Engineer: The target is a bacterial ammonia monooxygenase, possibly just one domain of it: MSKVREIKSSLNETKLLFECPGCGYAHVVDSRWNFNDDFDKPTFSPSVLVNKDDSTRRCHSFVTDGKIRFLDDCYHELAGKTVDLPDLDLDEWE

The starting nanobody, numbered sequentially along the chain, is: QVQLQESGGGLVQPGGSLRLSCAASGTDVEYAIMGWYRQAPGKERELVASIYPGDFPRYAESVEGRFTISRDNVKNTLYLQMNSLKPEDTAMYYCRDFKSNSWGQGTQVTVSS

This is the structural model for those sequences.
Amino acid sequence: MSKVREIKSSLNETKLLFECPGCGYAHVVDSRWNFNDDFDKPTFSPSVLVNKDDSTRRCHSFVTDGKIRFLDDCYHELAGKTVDLPDLDLDEWE
Amino acid sequence: QVQLQESGGGLVQPGGSLRLSCAASGTDVEYAIMGWYRQAPGKERELVASIYPGDFPRYAESVEGRFTISRDNVKNTLYLQMNSLKPEDTAMYYCRDFKSNSWGQGTQVTVSS
């Protein structure tokens, strides 16, 4: 089961999408990240930082080998923990 | 939990414009993946436009260049601006939140002389 989905914008820009189990929302990365091209056990580098300037919504993580490790500065209950990335349900997405 | 309420449909002449709204509760439209679908009589429901986090829209070929999906994070509302409307755009239009698979009740758009 894929943990990452490739999506293309109307301008043919390619982005990669995964579900964040801490936020309950998807996060999107683009060509600024290195990706190991493994959709089942993704690794992105560098870290994924969402809402950098809003500590009430900040989510900061490393995605390695299909797992997501949350740093302590995350706003949600998984701060400081490592869990598996969820499988995407592709039938419910487009 | 997630509730979606569409509005803004109506009767319009070819070449006209409409703006559809989808008021959301139970999800934050800023971070959600959401879309607009339509269903014409006798046809299957089809995706018209979707929007991803980071303000990243996608469009069906049939509406590209004429329709614009957007959102207002303060009002927690998704929009579909429809320009240069054609009779073939006549359909019931639905808002969808992808993660929860929640749908609105729909708003009718009719493009006729």

Analyst: Every structure and binding outcome here is predicted by computation, not measured.

Engineer: The first mutant is p.Asp28Val + p.Tyr52Leu + p.Pro57Arg + p.Phe98His. In CDR1, Asp28 makes a backbone hydrogen bond to target Tyr25 and a salt bridge with target Arg57. In CDR2, Tyr52 packs against target Ile7 and Leu17, while Pro57 grazes target Ser9 and Ser10. In CDR3, Phe98 rests on target Trp93 and Glu94. Is this likely to strengthen binding?

Analyst: No, it probably weakens it greatly. No reliable binding pose emerges, and with four substitutions together, none can be singled out.

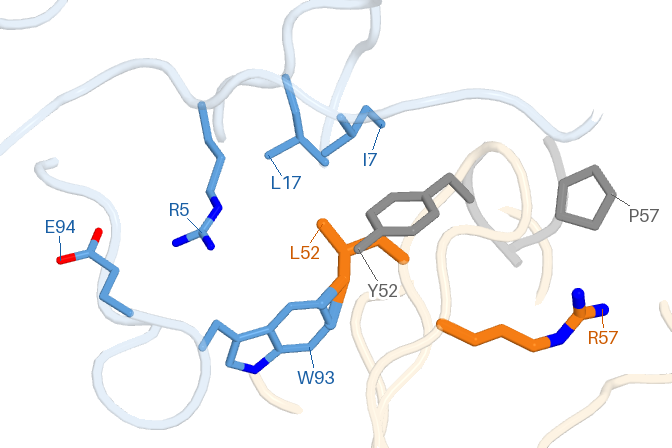
Substitutions p.Tyr52Leu + p.Pro57Arg are shown with target Ile7, Leu17 and Trp93, with old side chains gray, new ones orange and target residues blue. The close-ups each come from a single predicted structure, whose polar contacts are dashed; the text goes by what most predictions agree on, which may be fewer bonds.

Engineer: Take p.Phe56Leu + p.Tyr59Phe, both in CDR2. Phe56 lies against target Ile7, Lys8, Ser9 and Lys15, and Tyr59 skims target Ser10. Would swapping the parent sequence for this mutant improve our hit?

Analyst: No, a large predicted setback, with the pose left uncertain. Leucine may cover that patch less well than a flat ring, though Tyr59 also loses its hydroxyl.

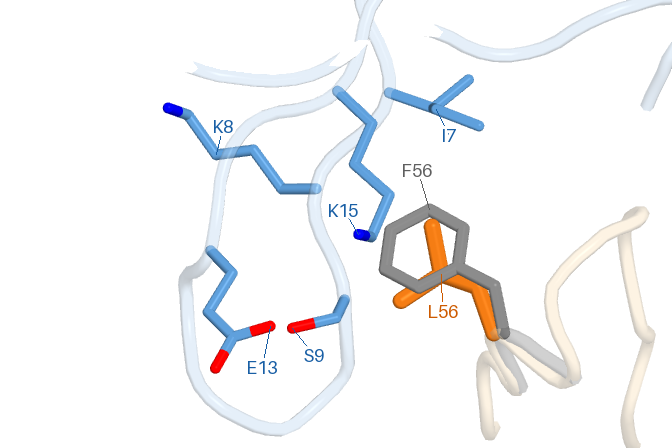
Substitution p.Phe56Leu is overlaid on the parent pose beside target Ile7, Lys8, Ser9 and Lys15.

Engineer: In p.Ser50Asp + p.Phe56Tyr, the same ring gains a hydroxyl, and CDR2's Ser50, which has no consistent target contact, becomes acidic. Is this predicted to bind weaker or stronger?

Analyst: Much weaker, most likely, and the nanobody cannot be placed with confidence. Either new polar group could be costly to shield from water.

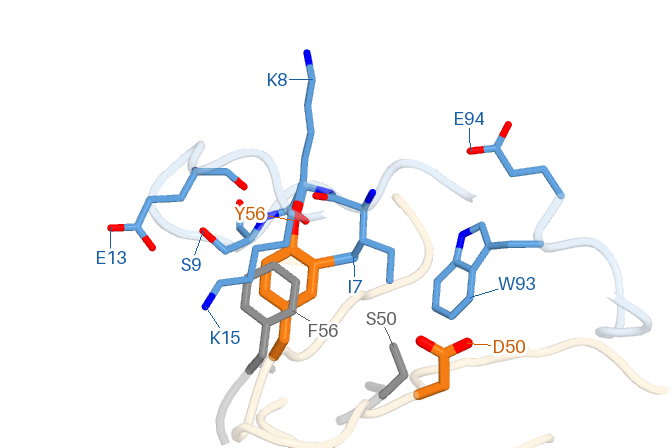
Substitutions p.Ser50Asp + p.Phe56Tyr are shown with target Ile7, Lys15, Trp93 and Glu94.

Engineer: Is p.Asp28Ser alone likely to strengthen binding? It replaces the binder residue that engages target Tyr25 and Arg57.

Analyst: No, it probably weakens it, and the pose is unresolved. Serine gives up the salt bridge and offers little nonpolar surface in exchange, which may be the cost.

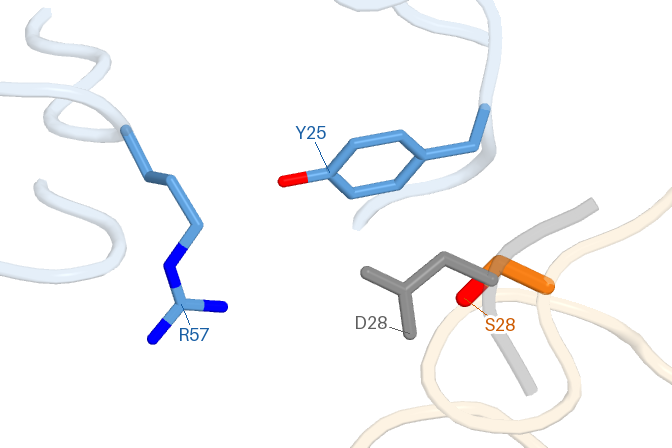
Substitution p.Asp28Ser is shown with target Tyr25 and Arg57.

Engineer: Consider p.Ile33Pro + p.Pro57Phe + p.Arg96Lys + p.Phe98Pro. CDR1's Ile33 packs against target Ala26 and Trp93, and CDR3's Arg96 hydrogen-bonds to the backbone of target Glu92. Pro57 sits by target Ser10, and Phe98 on target Trp93. Would this be an improvement?

Analyst: No, the prediction is a severe setback, without a credible pose. Two new prolines could distort the backbone supporting the contacts with target Trp93, but the other substitutions may matter too.

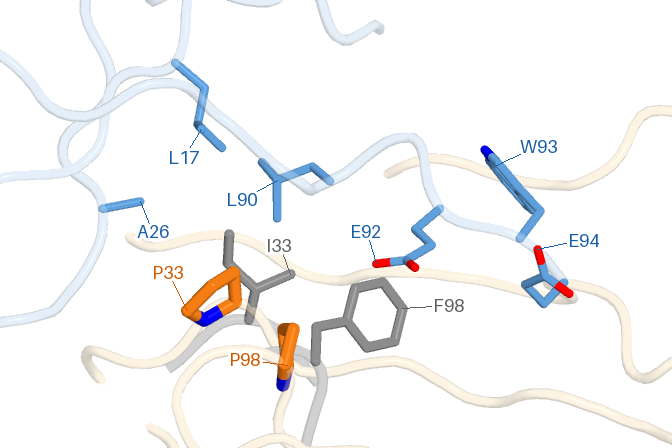
Substitutions p.Ile33Pro + p.Phe98Pro are shown with target Ala26, Glu92 and Trp93.

Engineer: With p.Pro57Ile + p.Phe98Leu, branched hydrocarbons replace the proline near target Ser10 and the ring on target Trp93 and Glu94. Is modelled binding weaker or stronger than for the parent sequence?

Analyst: Weaker, most likely, with no dependable pose. Leucine may be a poorer partner for tryptophan than an aromatic ring, although its effect cannot be separated from isoleucine's.

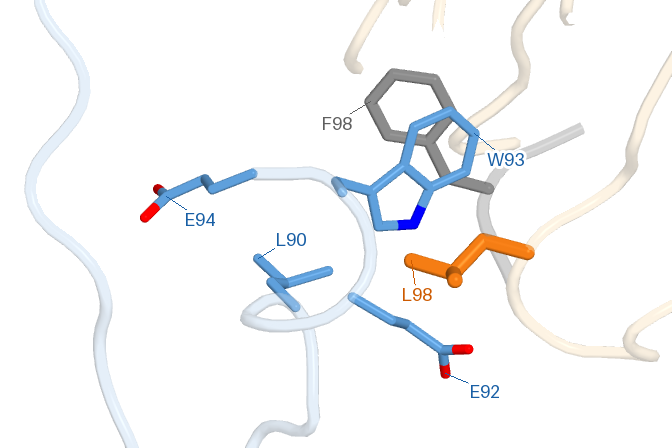
Substitution p.Phe98Leu is shown with target Leu90, Trp93 and Glu94.

Engineer: Next is p.Arg58Lys + p.Phe98Arg. CDR2's Arg58 packs against target Lys8, hydrogen-bonds to its backbone and forms a salt bridge with target Glu94, which Phe98 also touches along with target Trp93. Is binding likely to strengthen?

Analyst: No, it probably weakens. The binder's Arg98 still lies on target Trp93, but Lys58 only brushes that residue and keeps none of Arg58's contacts. Ser50 gains packing on target Trp93, and Pro53 shifts from target Val28 to Ala26. Charge alone seems insufficient at position 58, where arginine's broad guanidinium group may help it hold two partners.

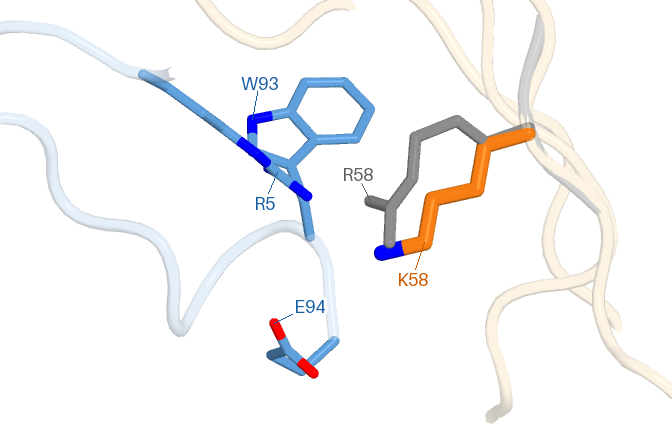
Substitution p.Arg58Lys is shown with target Arg5, Trp93 and Glu94, with the parent overlaid on the new pose.

Engineer: Would p.Asp28Tyr + p.Phe56Gly improve our hit? It puts a ring where Asp28 meets target Tyr25 and Arg57, and removes the one covering target Ile7 through Ser9 and Lys15.

Analyst: No, a major setback is predicted, and no convincing pose appears. Glycine plausibly leaves that patch bare and loosens CDR2, though the tyrosine may contribute.

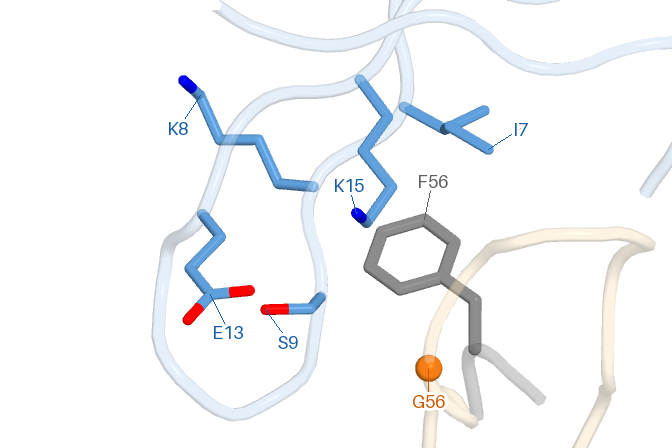
Substitution p.Phe56Gly is overlaid on the parent pose beside target Ile7, Lys8, Ser9 and Lys15.

Engineer: In p.Ile33Val + p.Phe98Met, both old residues touch target Trp93, with Ile33 also on target Ala26 and Phe98 on target Glu94. Is it expected to bind weaker or stronger?

Analyst: Weaker, most likely, and its placement is uncertain. Valine is a carbon short and methionine is flexible and ringless, so either might loosen the fit around the tryptophan.

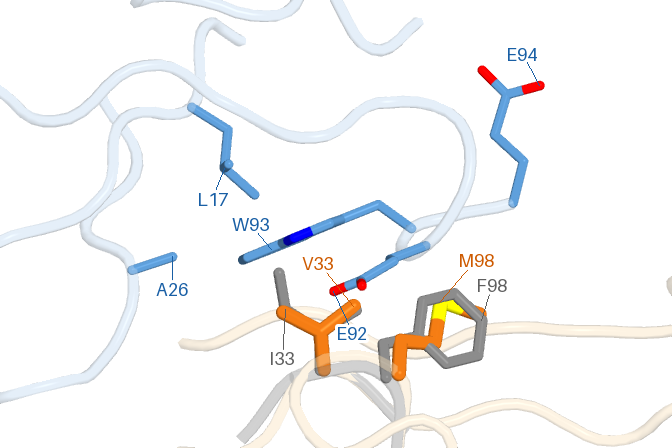
Substitutions p.Ile33Val + p.Phe98Met are shown with target Ala26, Trp93 and Glu94.

Engineer: Is p.Ser50Tyr likely to strengthen binding? Ser50 makes no lasting target contact in the parent sequence.

Analyst: No, it probably weakens it sharply, leaving no trustworthy pose. Contacts cannot explain this, but there may simply be no room for a large ring.

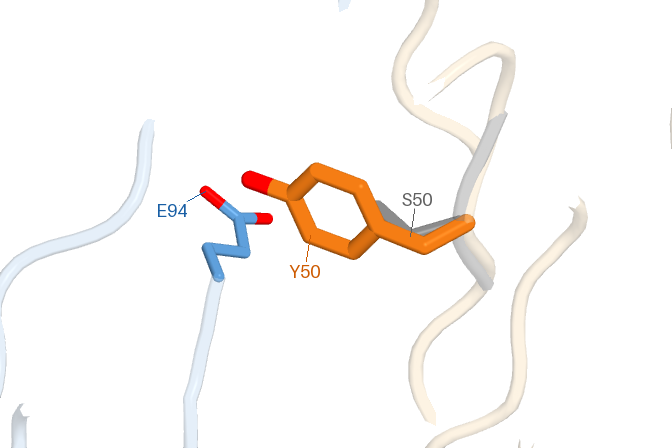
Substitution p.Ser50Tyr is overlaid on the parent pose beside target Glu94.

Engineer: Now p.Asp28Ile + p.Phe98Tyr. Asp28 engages target Tyr25 and Arg57, and Phe98 packs against target Trp93 and Glu94. Would swapping to this mutant improve our hit?

Analyst: Yes, a predicted improvement, and it becomes the parent sequence. Ile28 keeps the backbone hydrogen bond to target Tyr25 and adds packing against it, so the salt bridge appears dispensable. Tyr98 stays on target Trp93, and its hydroxyl offers a way to bond with the surrounding acidic loop. Either substitution could be responsible.

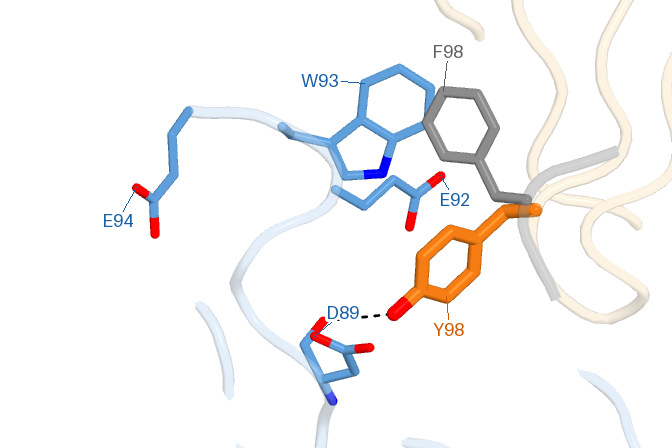
Substitution p.Phe98Tyr is shown with target Asp89, Glu92, Trp93 and Glu94.

Engineer: Then p.Tyr52Arg + p.Phe56Tyr. Tyr52 rests on target Ile7 and Leu17, while Phe56 now covers target Ile7, Lys8, Ser9, Glu13 and Lys15. Is predicted binding weaker or stronger than for this parent?

Analyst: Far weaker, most likely, with no well-defined pose. A charge seems ill suited to isoleucine and leucine neighbors. However, both mutants carrying Tyr56 fare badly, so that hydroxyl is also suspect.

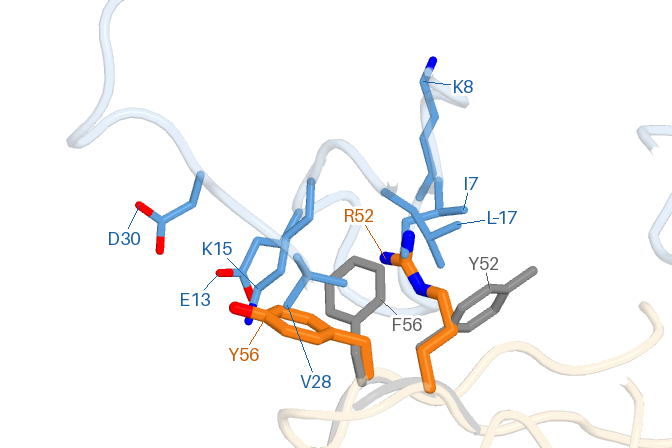
Substitutions p.Tyr52Arg + p.Phe56Tyr are overlaid on the parent pose beside target Ile7, Lys15 and Leu17.

Engineer: In this parent, Pro57 makes a backbone-to-backbone hydrogen bond with target Ser10. Is p.Pro57Thr likely to strengthen binding?

Analyst: Yes, likely, and it is carried forward. Thr57 keeps that bond and adds another to target Ser10. Unlike proline, threonine has a backbone NH and a hydroxyl, which probably suit this polar edge. Nearby, Phe56 trades target Lys8 for target Val28, while Arg58 gains packing on target Ile7 and Ser9 and no longer sits close to the like charge of target Arg5.

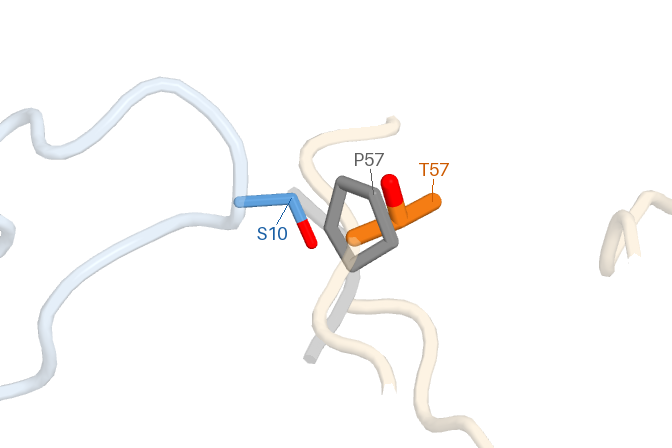
Substitution p.Pro57Thr is shown with target Ser10.

Engineer: Tyr52 now packs against target Ile7, Leu17 and Trp93, and hydrogen-bonds to that tryptophan. Would p.Tyr52Phe improve our hit?

Analyst: No, it is a predicted setback. Phe52 retains target Ile7 and Leu17 but loses Trp93. Ser50 and Arg96 also lose their packing on that tryptophan, and Tyr98 loses a hydrogen bond to the backbone of target Asp89. In this parent, the hydroxyl seems to help hold the target's C-terminal loop.

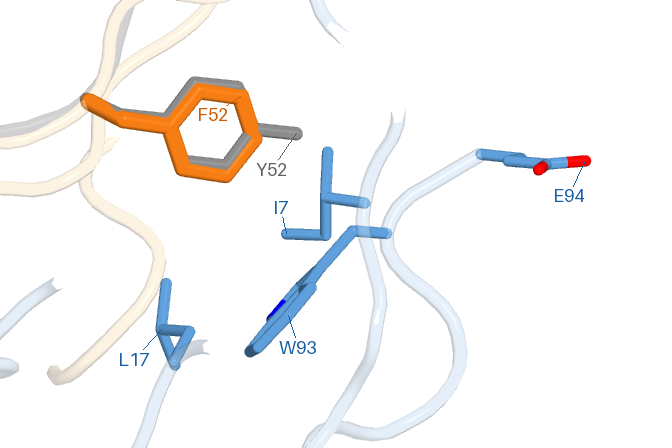
Substitution p.Tyr52Phe is shown with target Ile7, Leu17 and Trp93.

Engineer: Consider p.Glu30Arg + p.Ser50Ala + p.Tyr52Phe + p.Tyr59Asp. CDR1's Glu30 has no regular target contact, Ser50 and Tyr52 both touch target Trp93, and Tyr59 makes a backbone hydrogen bond to target Ser10. Is the computed binding weaker or stronger?

Analyst: Stronger, most likely, making this the parent sequence. Arg30 has no steady partner, Ala50 only grazes target Trp93, Phe52 keeps target Ile7 and Leu17, and Asp59 skims target Ser10.

The gains lie elsewhere. Framework Tyr37 bonds to the backbone of target Glu92, framework Leu47 packs against target Trp93, and Thr57 adds another bond to target Ser10. Meanwhile, Ile28 loses its packing on target Tyr25, and CDR3's Lys99 its salt bridge with target Glu19. The target's C-terminal loop may settle against the framework, making the Tyr52 hydroxyl unnecessary. Since p.Tyr52Phe alone is unfavorable, context evidently matters, but no single substitution can take the credit.

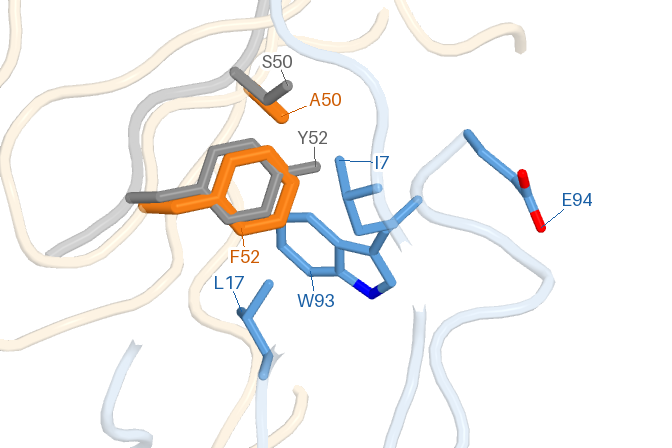
Substitutions p.Ser50Ala + p.Tyr52Phe are shown with target Ile7, Leu17 and Trp93.

Engineer: Is p.Ile28Asp + p.Met34Lys likely to strengthen binding? Ile28 has its backbone hydrogen bond to target Tyr25, and CDR1's Met34 lightly touches target Trp93.

Analyst: No, it probably weakens it greatly. Neither new residue holds a target contact. Lys99 regains target Glu19, but packing is lost between Ile33 and target Leu17, Arg96 and target Trp93, and Tyr98 and target Leu88. Position 34 usually points into a nanobody's core, so lysine may disturb the fold, though aspartate's share is unknown.

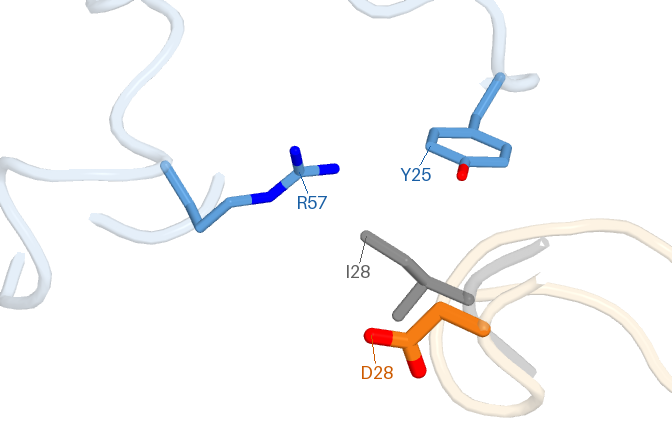
Substitution p.Ile28Asp is shown with target Tyr25 and Arg57.

Engineer: Would p.Met34Asp alone, changing that same residue at the fringe of target Trp93, improve our hit?

Analyst: No, a large predicted setback. Asp34 still grazes target Trp93, but Ile28 loses its bond to target Tyr25, and Ile33 slips from target Leu17 and Ala26 toward Leu90. Ala50 gains packing on target Trp93 and Lys99 recovers its salt bridge, apparently without compensating. Both charges tried at position 34 accompany large losses, suggesting that methionine supports CDR1 from within.

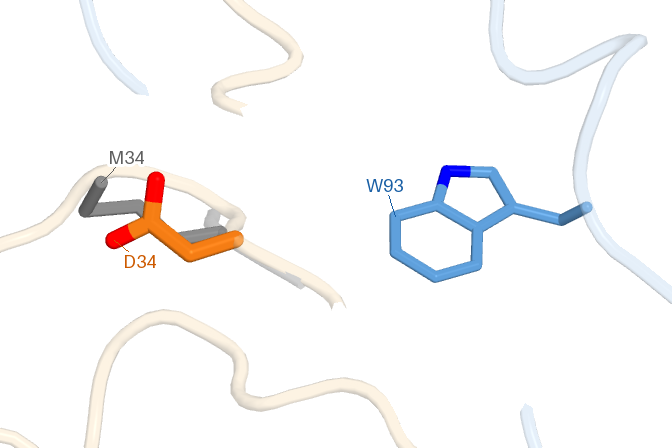
Substitution p.Met34Asp is shown with target Trp93.

Engineer: Which design comes out best overall?

Analyst: The one carrying p.Asp28Ile + p.Glu30Arg + p.Ser50Ala + p.Tyr52Phe + p.Pro57Thr + p.Tyr59Asp + p.Phe98Tyr. It is predicted to bind far better than the start, with a confidently modelled interface: QVQLQESGGGLVQPGGSLRLSCAASGTIVRYAIMGWYRQAPGKERELVAAIFPGDFTRDAESVEGRFTISRDNVKNTLYLQMNSLKPEDTAMYYCRDYKSNSWGQGTQVTVSS

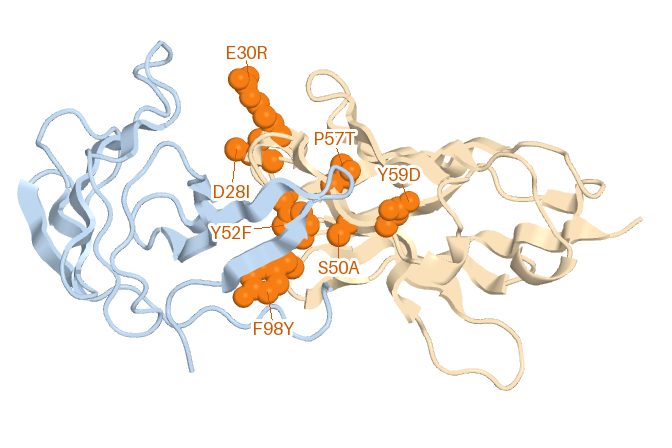
The final complex shows the target in pale blue and the binder in pale orange, with side chains that differ from the start as orange spheres.

Engineer: What does this target want from a binder?

Analyst: The predictions favor nonpolar cover for its exposed strands, with the binder's Phe52 and Phe56 over target Ile7 and Leu17, Pro53 on target Ala26 and Val28, and Ile33 bridging to target Trp93. That tryptophan is also surrounded by the binder's Leu47, Arg96 and Tyr98, with tyrosine the preferred ring at 98.

At the edges, they favor hydrogen bonds, often to backbone: Thr57 with target Ser10, Arg58 with target Lys8, Tyr37 with target Glu92, Tyr98 with target Asp89 and Lys99 with target Gly24. Target Tyr25 takes bonds from Thr27 and Ile28 and packing from Tyr31. Salt bridges look less decisive, although Arg96 forms one with target Glu92.

They disfavor bulk at binder position 50 and charge at 34. Replacing Ile33, Phe56 or Arg58, or putting a nonaromatic residue at 52 or 98, also looks unfavorable, though that evidence comes only from combined substitutions. Tyr52's hydroxyl looks worth keeping unless other contacts secure the target's C-terminal loop.